# Fitting an antibody to a bacterial DUF2237 protein

How can one antibody satisfy a surface that mixes acidic side chains, aromatic rings and exposed backbone? Covering the rings sheds water favorably, but burying a polar group is costly unless it finds a partner. That is the problem at this loop-rich site on a bacterial DUF2237 domain-containing protein. All structures and binding effects here come from computation, not experiment.

Target: MIKNILGTELLACSYDPMTGAFRDGFCKYSDLDPGLHIVAAKVTEGFLEWNKARGNDLVSPKPQWSFPGLKPGDWWCICMGVWLKSKEAGHPLHLRLESCNEKMLEYVSLETLKAWEYKE

Starting antibody Fv: VH: EVQLLESGGGVVQPGGSLRLSCAASGFTIRLSAMNWVRQAPGRGLEWVSAIIPSKDNTYYADSVKGRFTISRDNSKNTLYLQMNSLRAEDTAVYYCAKNSESGLGFDRDNRFSYWGQGTLVTVSS VL: DIVMTQSPLSLPVTPGEPASISCRSSQSLLPLPPFNLLDWYLQKPGQSPQLLIYLASNRASGVPDRFSGSGSGTDFTLKISRVEAEDVGVYYCMQSGQFPFTFGQGTRLEIK

Predicted starting complex, target first:
């Protein structure tokens, strides 16, 4: 059983857009995924614009990577380092905690991660 | 800008040891996959070792397993390769390499976008 | 281990003419389609390797459009539409689909 940061079963982050390093909807960990796409986060316009300005265009589709392009409000398995950098830069993203991979706890405390829970 | 600077190469006898360093700037080594690649004189490239961000998991080519240890010091932003029980066939220029800017949520590639200039290790009696 | 086999190993070319380099893997490089985890590097004389092509067909930043990559699964090709003197060096393919990562033997491109 793959666990989330709460110690329960990892839930799907999103099937639409179909996310995850394996494009199966889950923020799974793999040693062959050096980006650590383990953070289930809701993207915002500010985050997307900030990334585009730094040369990381997350808006345009990239079919060669099965990447549909993201819109504000989409859920996506975000790179651990990108989530940390965007938070530091004033563009934090809220989290779907049950879909956040337990590996995130190697980098950030559970208390901090719970503070960023998305609440509808 | 990303920069990688190798050091620690030199001449050593068979059975000896050396530690190579790769000083990194322009990015945080703690969150990056890092690699060592070597090239014997007049020969092709050979991947040697990788260290992965999650709990510093490590991987090695069979030719160096048990003799070489990759590691990093996150406080110094520096990658290391400890080479023990050196053999003549370990004579090479050793490069450190960084994967592309990671993890835009759309790719899993391990392409080596940044390379140092290399440091020469010569193992001879 | 995945064995990467390049051909030819030596490639003399007249300036202005095309060149083609083959790279074949002993196993498929599509552990998760559509990702061909195959990269091409150029090492110019006296220099460190530099990335040319990633994911089989995408040019790295600053690489001229006369370079193109193609192929899928086990068979990959690097093409140079019109060889220039600055293209001299050794070309390597590399797979990154599984550890250990492995390079082809290299193809030495020379102007004849």
């Amino acid at each position: 059983m793959i666990k989330n940061i709460l110690g329960t079963e990892l839930l799907a982050c999103s099937y639409d857009p179909m996310t995850g390093a394996f494009r199966d909807g889950f923020c799974k960990y793999s040693d062959l995924d050096p980006g650590l796409h383990i953070v289930a986060a809701k993207v915002t316009e500010g985050f997307l614009e900030w990334n585009k300005a730094r040369g990381n265009d997350l808006v345009s589709p990239k079919p060669q990577w099965s990447f549909p392009g993201l819109k504000p409000g989409d859920w996506w398995c975000i790179c651990m380092g990108v989530w940390l950098k965007s938070k530091e830069a004033g563009h934090p993203l809220h989290l779907r905690l049950e879909s956040c991979n337990e590996k995130m706890l190697e980098y950030v405390s559970l208390e901090t991660l719970k503070a960023w829970e998305y609440k509808e | 800008e990303v920069q990688l600077l190798e050091s620690g190469g030199g001449v050593v006898q068979p059975g000896g040891s050396l530690r190579l360093s790769c000083a990194a700037s322009g990015f945080t080594i703690r969150l990056s996959a890092m690699n060592w690649v070597r090239q014997a004189p007049g020969r092709g490239l050979e991947w040697v070792s990788a260290i992965i961000p999650s709990k510093d998991n490590t991987y090695y080519a069979d030719s160096v397993k048990g003799r070489f240890t990759i590691s990093r010091d996150n406080s110094k932003n520096t990658l290391y390769l400890q080479m023990n029980s050196l053999r003549a066939e370990d004579t090479a220029v050793y490069y450190c390499a960084k994967n592309s800017e990671s993890g835009l949520g759309f790719d899993r590639d391990n392409r080596f976008s940044y390379w140092g200039q290399g440091t020469l290790v010569t193992v001879s009696s | 281990d995945i064995v990467m086999t390049q051909s030819p190993l030596s490639l003399p070319v007249t300036p202005g003419e095309p060149a083609s380099i083959s790279c074949r893997s002993s196993q498929s490089l599509l552990p998760l389609p559509p990702f061909n985890l195959l990269d091409w590097y150029l090492q110019k004389p006296g220099q460190s390797p530099q990335l040319l092509i990633y994911l089989a067909s995408n040019r790295a930043s600053g690489v001229p459009d006369r370079f193109s990559g193609s192929g899928s699964g086990t068979d990959f090709t690097l093409k140079i539409s019109r060889v220039e003197a600055e293209d001299v060096g050794v070309y390597y393919c590399m797979q990154s689909g599984q550890f250990p990562f492995t390079f082809g033997q290299g193809t030495r491109l020379e102007i004849k």

Numbering is sequential along each chain. Antibody residues carry VH or VL, and residues without a chain name belong to the target. Each mutant is built from and compared with the current lead, initially the starting antibody.

## 1. VH R30H + VL P34N

VH R30 in CDR-H1 hydrogen-bonds to the E106 backbone and rests on Y107, while VL P34 in CDR-L1 grazes S66. What happens when both change?

The mutant is predicted to bind worse. Histidine keeps the Y107 contact but loses the hydrogen bond, and the asparagine only brushes Q64. Histidine's shorter reach may matter, but either mutation could be responsible.

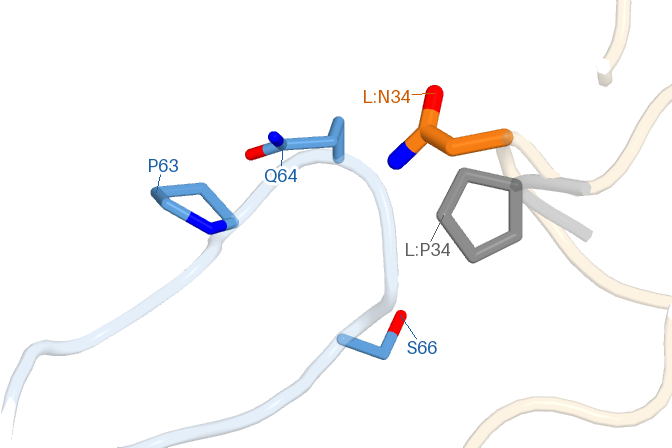
VL P34N near P63, Q64 and S66, with the old side chain gray, the new one orange and target residues blue. Throughout, dashed lines are the polar contacts of just the one model drawn; only those that persist from model to model count as bonds in the text.

## 2. VH P53L

In CDR-H2, VH P53 lies against L36, and its backbone hydrogen-bonds to Y107. How does leucine compare?

It is expected to reduce affinity. The leucine cannot be placed reliably, so a need for proline's rigidity is only a guess.

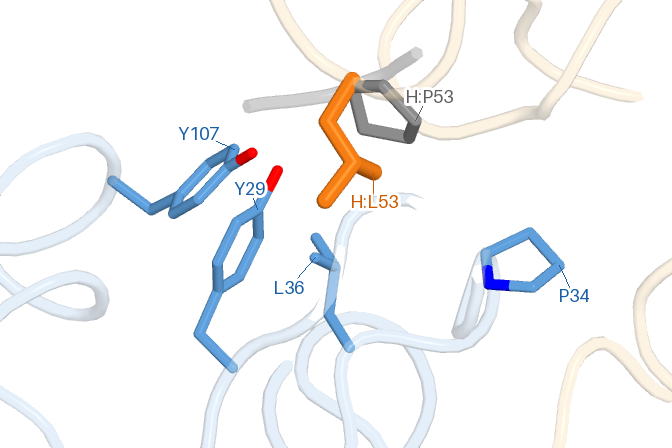
VH P53L overlaid on the current lead's pose, with Y29, P34, L36 and Y107.

## 3. VH D109I + VL G97Y

VH D109 in CDR-H3 hardly reaches P34, and VL G97 in CDR-L3 just skims L32. What does more hydrophobic bulk do here?

The pair is predicted to impair binding. The new geometry is too uncertain for contacts to explain why.

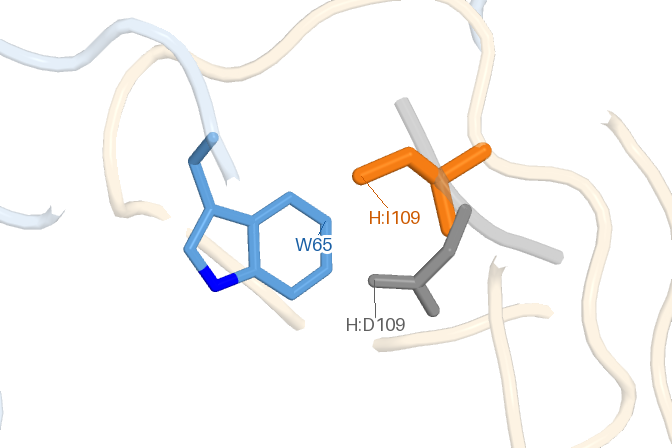
VH D109I, shown with W65.

## 4. VH R30L

What if VH R30, bonded to the E106 backbone and resting on Y107, becomes leucine?

Predicted binding is about the same, and the mutation is not kept. Leucine loses the hydrogen bond and only grazes Y107, suggesting that this bond is dispensable and does not alone explain mutant 1.

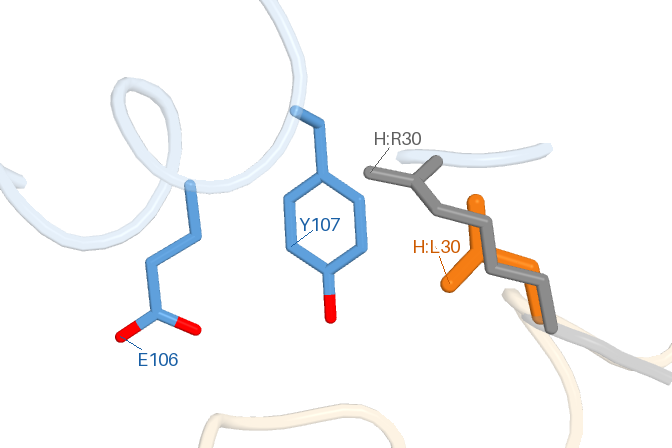
VH R30L beside E106 and Y107.

## 5. VL P34S + VL L55I + VL F99R

VL P34 brushes S66, VL L55 leans on W65, and VL F99 covers D31 and L32. What follows from changing all three light-chain loops?

Expected affinity hardly moves, so the current lead stays. Serine and isoleucine keep the old contacts, while arginine forms a salt bridge with D31 and bonds to its backbone. That gain may be offset by the lost phenylalanine packing and a lost hydrogen bond from VH N57 to D31.

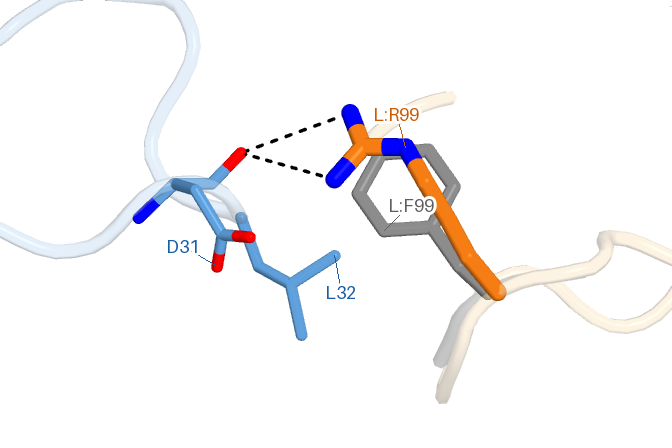
VL F99R beside D31 and L32.

## 6. VH L104F + VL F99I

VH L104 in CDR-H3 touches N56, and VL F99 sits on D31 and L32. What if the first gains a ring and the second loses one?

The result is a far poorer predicted binder. Neither side chain has a dependable modelled position, leaving the cause unresolved.

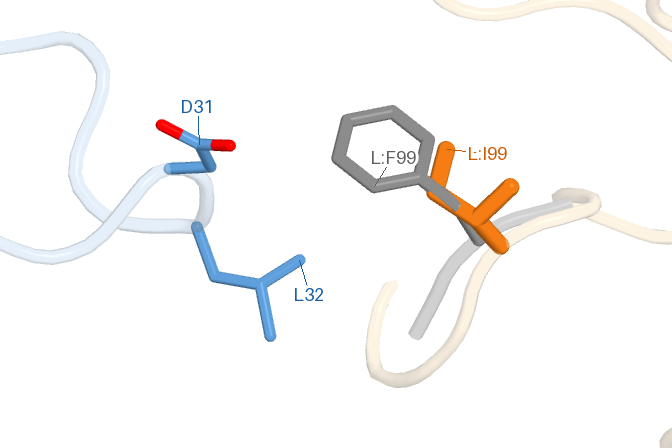
VL F99I overlaid on the current lead's pose, with D31 and L32.

## 7. VH G105D

VH G105 in CDR-H3 makes a backbone hydrogen bond to W76. What does adding an acidic side chain do?

It is expected to enhance affinity, and this mutant becomes the current lead. Aspartate keeps the W76 bond, hydrogen-bonds to N56 and the C79 backbone, and nestles against L58, I78, C79 and V82. It probably fills space that glycine leaves empty, with polar partners compensating for the burial of its charge.

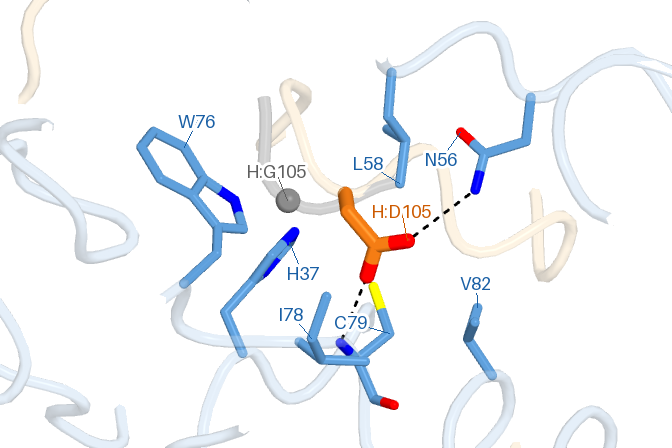
VH G105D among N56, L58, W76, I78, C79 and V82.

## 8. VH S102I + VH L104Y + VL F35D

VH S102 has no stable contact, VH L104 touches N56 and bonds through its backbone to H37, and VL F35 lies on W65. How does replacing all three turn out?

Predicted affinity is essentially unchanged, and none is retained. Isoleucine meets N56 and makes a backbone bond to R54, but tyrosine gives up N56 and aspartate only skims Q64 and W65. Gains and losses may cancel.

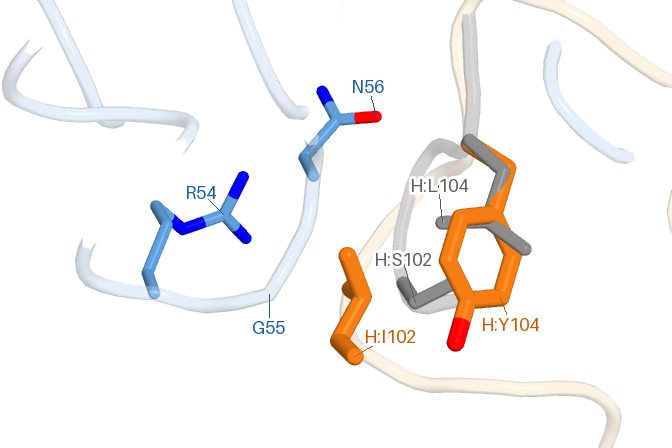
VH S102I + VH L104Y near R54, G55 and N56.

## 9. VH I52V + VH G103N + VH D107I

VH I52 contacts D31, and VH G103 makes a backbone bond to N56. VH D107 makes one to H37 while lying against W65. What do these replacements bring?

Together they are predicted to improve binding greatly, and all enter the current lead. The three positions keep their contacts, while VL Y54 loses touch with W65, so the contacts offer no clear explanation. Isoleucine plausibly suits the tryptophan ring better than a carboxylate does, but its effect is not isolated.

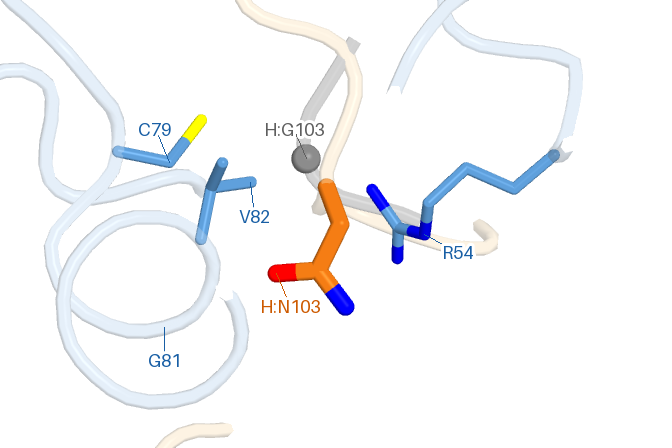
VH G103N with R54, C79, G81 and V82.

## 10. VH N57G + VH R108Y

VH N57 touches and hydrogen-bonds to D31, while VH R108 stretches across A21, F22 and D33. How do glycine and tyrosine fare?

This mutant is predicted to bind worse. Tyrosine keeps arginine's neighbors and adds L32, but glycine lets go of D31. Removing a partner from that acid may cost more than the added packing returns.

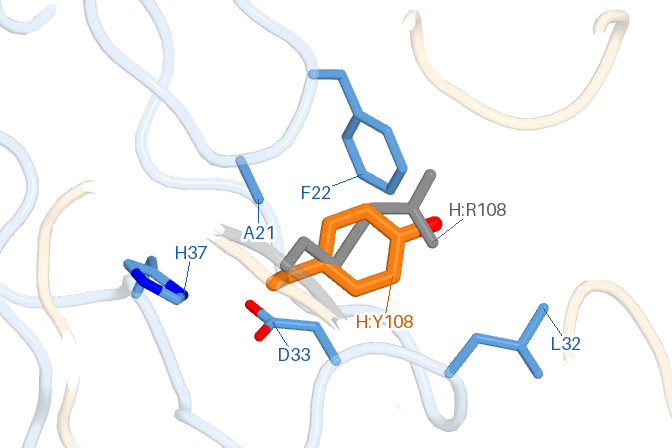
VH R108Y among A21, F22, L32, D33 and H37.

## 11. VH K55G + VH L104T

The side chains of VH K55 and VH L104 rest on E106 and N56, respectively. What happens when both shrink?

The mutant is a better predicted binder and takes over as the current lead. Both side-chain contacts disappear, but backbone bonds to E106 and H37 persist. VH L31 now reaches M80 and L84, and VH P53 reaches P34, so the smaller residues may let the loops settle more favorably.

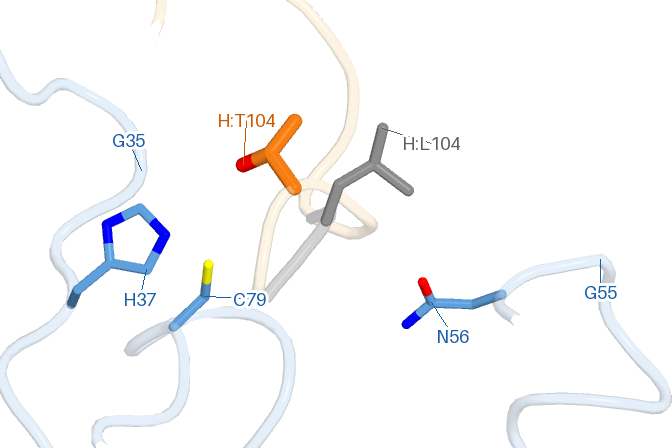
VH L104T near H37, G55, N56 and C79.

## 12. VH N99D + VH D105L

VH N99 touches P34, while VH D105 bonds to N56, W76 and C79 amid hydrophobic neighbors. What if the first turns acidic and the second nonpolar?

The pair is expected to reduce affinity sharply. VH D99 still touches P34, and leucine contacts L58, F67 and I78 but makes none of the former hydrogen bonds. Their loss is a likely cause, consistent with mutant 7, though the new charge at VH D99 may contribute.

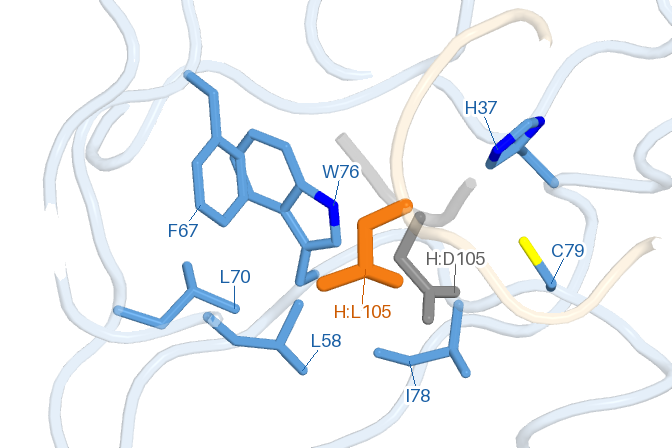
VH D105L among L58, F67, W76, I78 and C79.

## 13. VH S54A + VH D56G

In CDR-H2, VH S54 touches Y29 and hydrogen-bonds to E106, while VH D56 has no lasting contact. What does trimming both do?

It is predicted to improve binding, and both mutations join the current lead. Alanine loses the E106 bond but fits against Y29 and K103, with a backbone bond to Y29. Glycine still makes no steady contact, though it may ease the turn or remove repulsion from the target's acids.

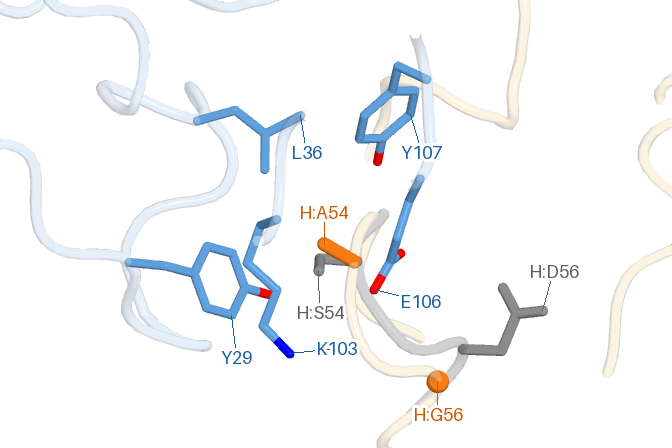
VH S54A + VH D56G near Y29, K103, E106 and Y107.

## 14. VH S102P

VH S102 now lightly brushes R54 and N56. How does a rigid proline behave here?

Predicted binding stays about level, so serine remains. Proline rests on G81, apparently with little net benefit.

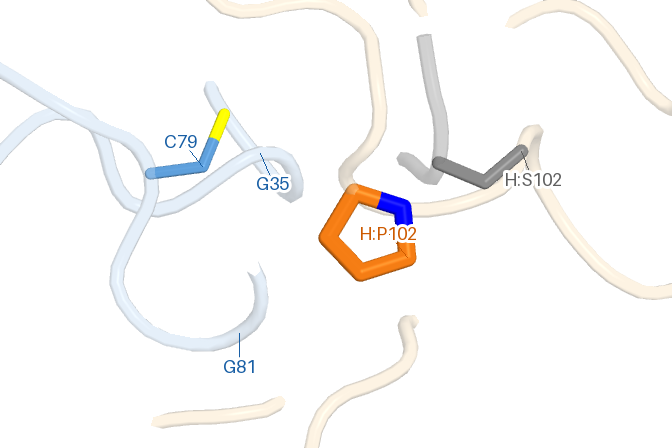
VH S102P with G35, C79 and G81.

## What this target wants

The best design is mutant 13, predicted to bind far better than the start. It carries VH I52V + S54A + K55G + D56G + G103N + L104T + G105D + D107I, with VL unchanged.

Final antibody: VH: EVQLLESGGGVVQPGGSLRLSCAASGFTIRLSAMNWVRQAPGRGLEWVSAIVPAGGNTYYADSVKGRFTISRDNSKNTLYLQMNSLRAEDTAVYYCAKNSESNTDFIRDNRFSYWGQGTLVTVSS VL: DIVMTQSPLSLPVTPGEPASISCRSSQSLLPLPPFNLLDWYLQKPGQSPQLLIYLASNRASGVPDRFSGSGSGTDFTLKISRVEAEDVGVYYCMQSGQFPFTFGQGTRLEIK

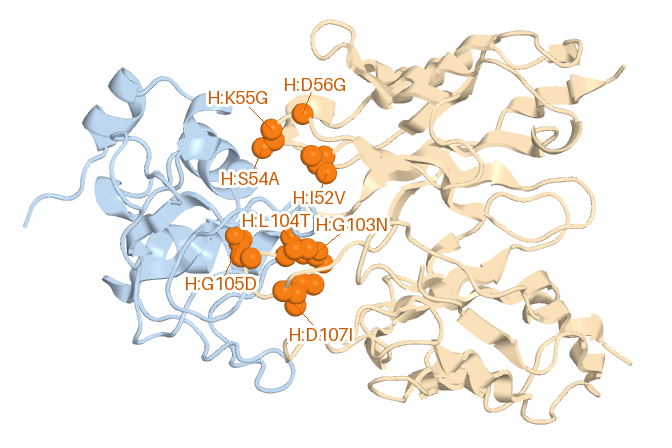
The final complex, with the target pale blue, the antibody pale orange and side chains that differ from the start as orange spheres.

The predictions favor a CDR-H3 that combines packing with hydrogen bonds. The clearest case is aspartate at VH 105, bonded to N56 and the C79 backbone. Beside it, aromatic VH F106 contacts L58, K62, W65 and F67, while hydrophobic VH I107, VL F35 and VL L55 surround W65.

In CDR-H2, they favor proline at VH 53 and small residues at VH 54–56, with VH N57 and VH Y59 retained as hydrogen-bond partners for D31. Elsewhere, VH L31 supplies nonpolar contact with M80, L84 and Y107, VL F99 covers D31 and L32, and compact threonine suits VH 104. Several of these preferences rest on combined mutations or on modelled contacts alone.

The predictions argue against leucine at VH 53, and against combinations that strip hydrogen bonds from VH D105 or VH N57 or pair VH L104F with VL F99I. An added salt bridge or larger side chain should always be weighed against the contacts it displaces.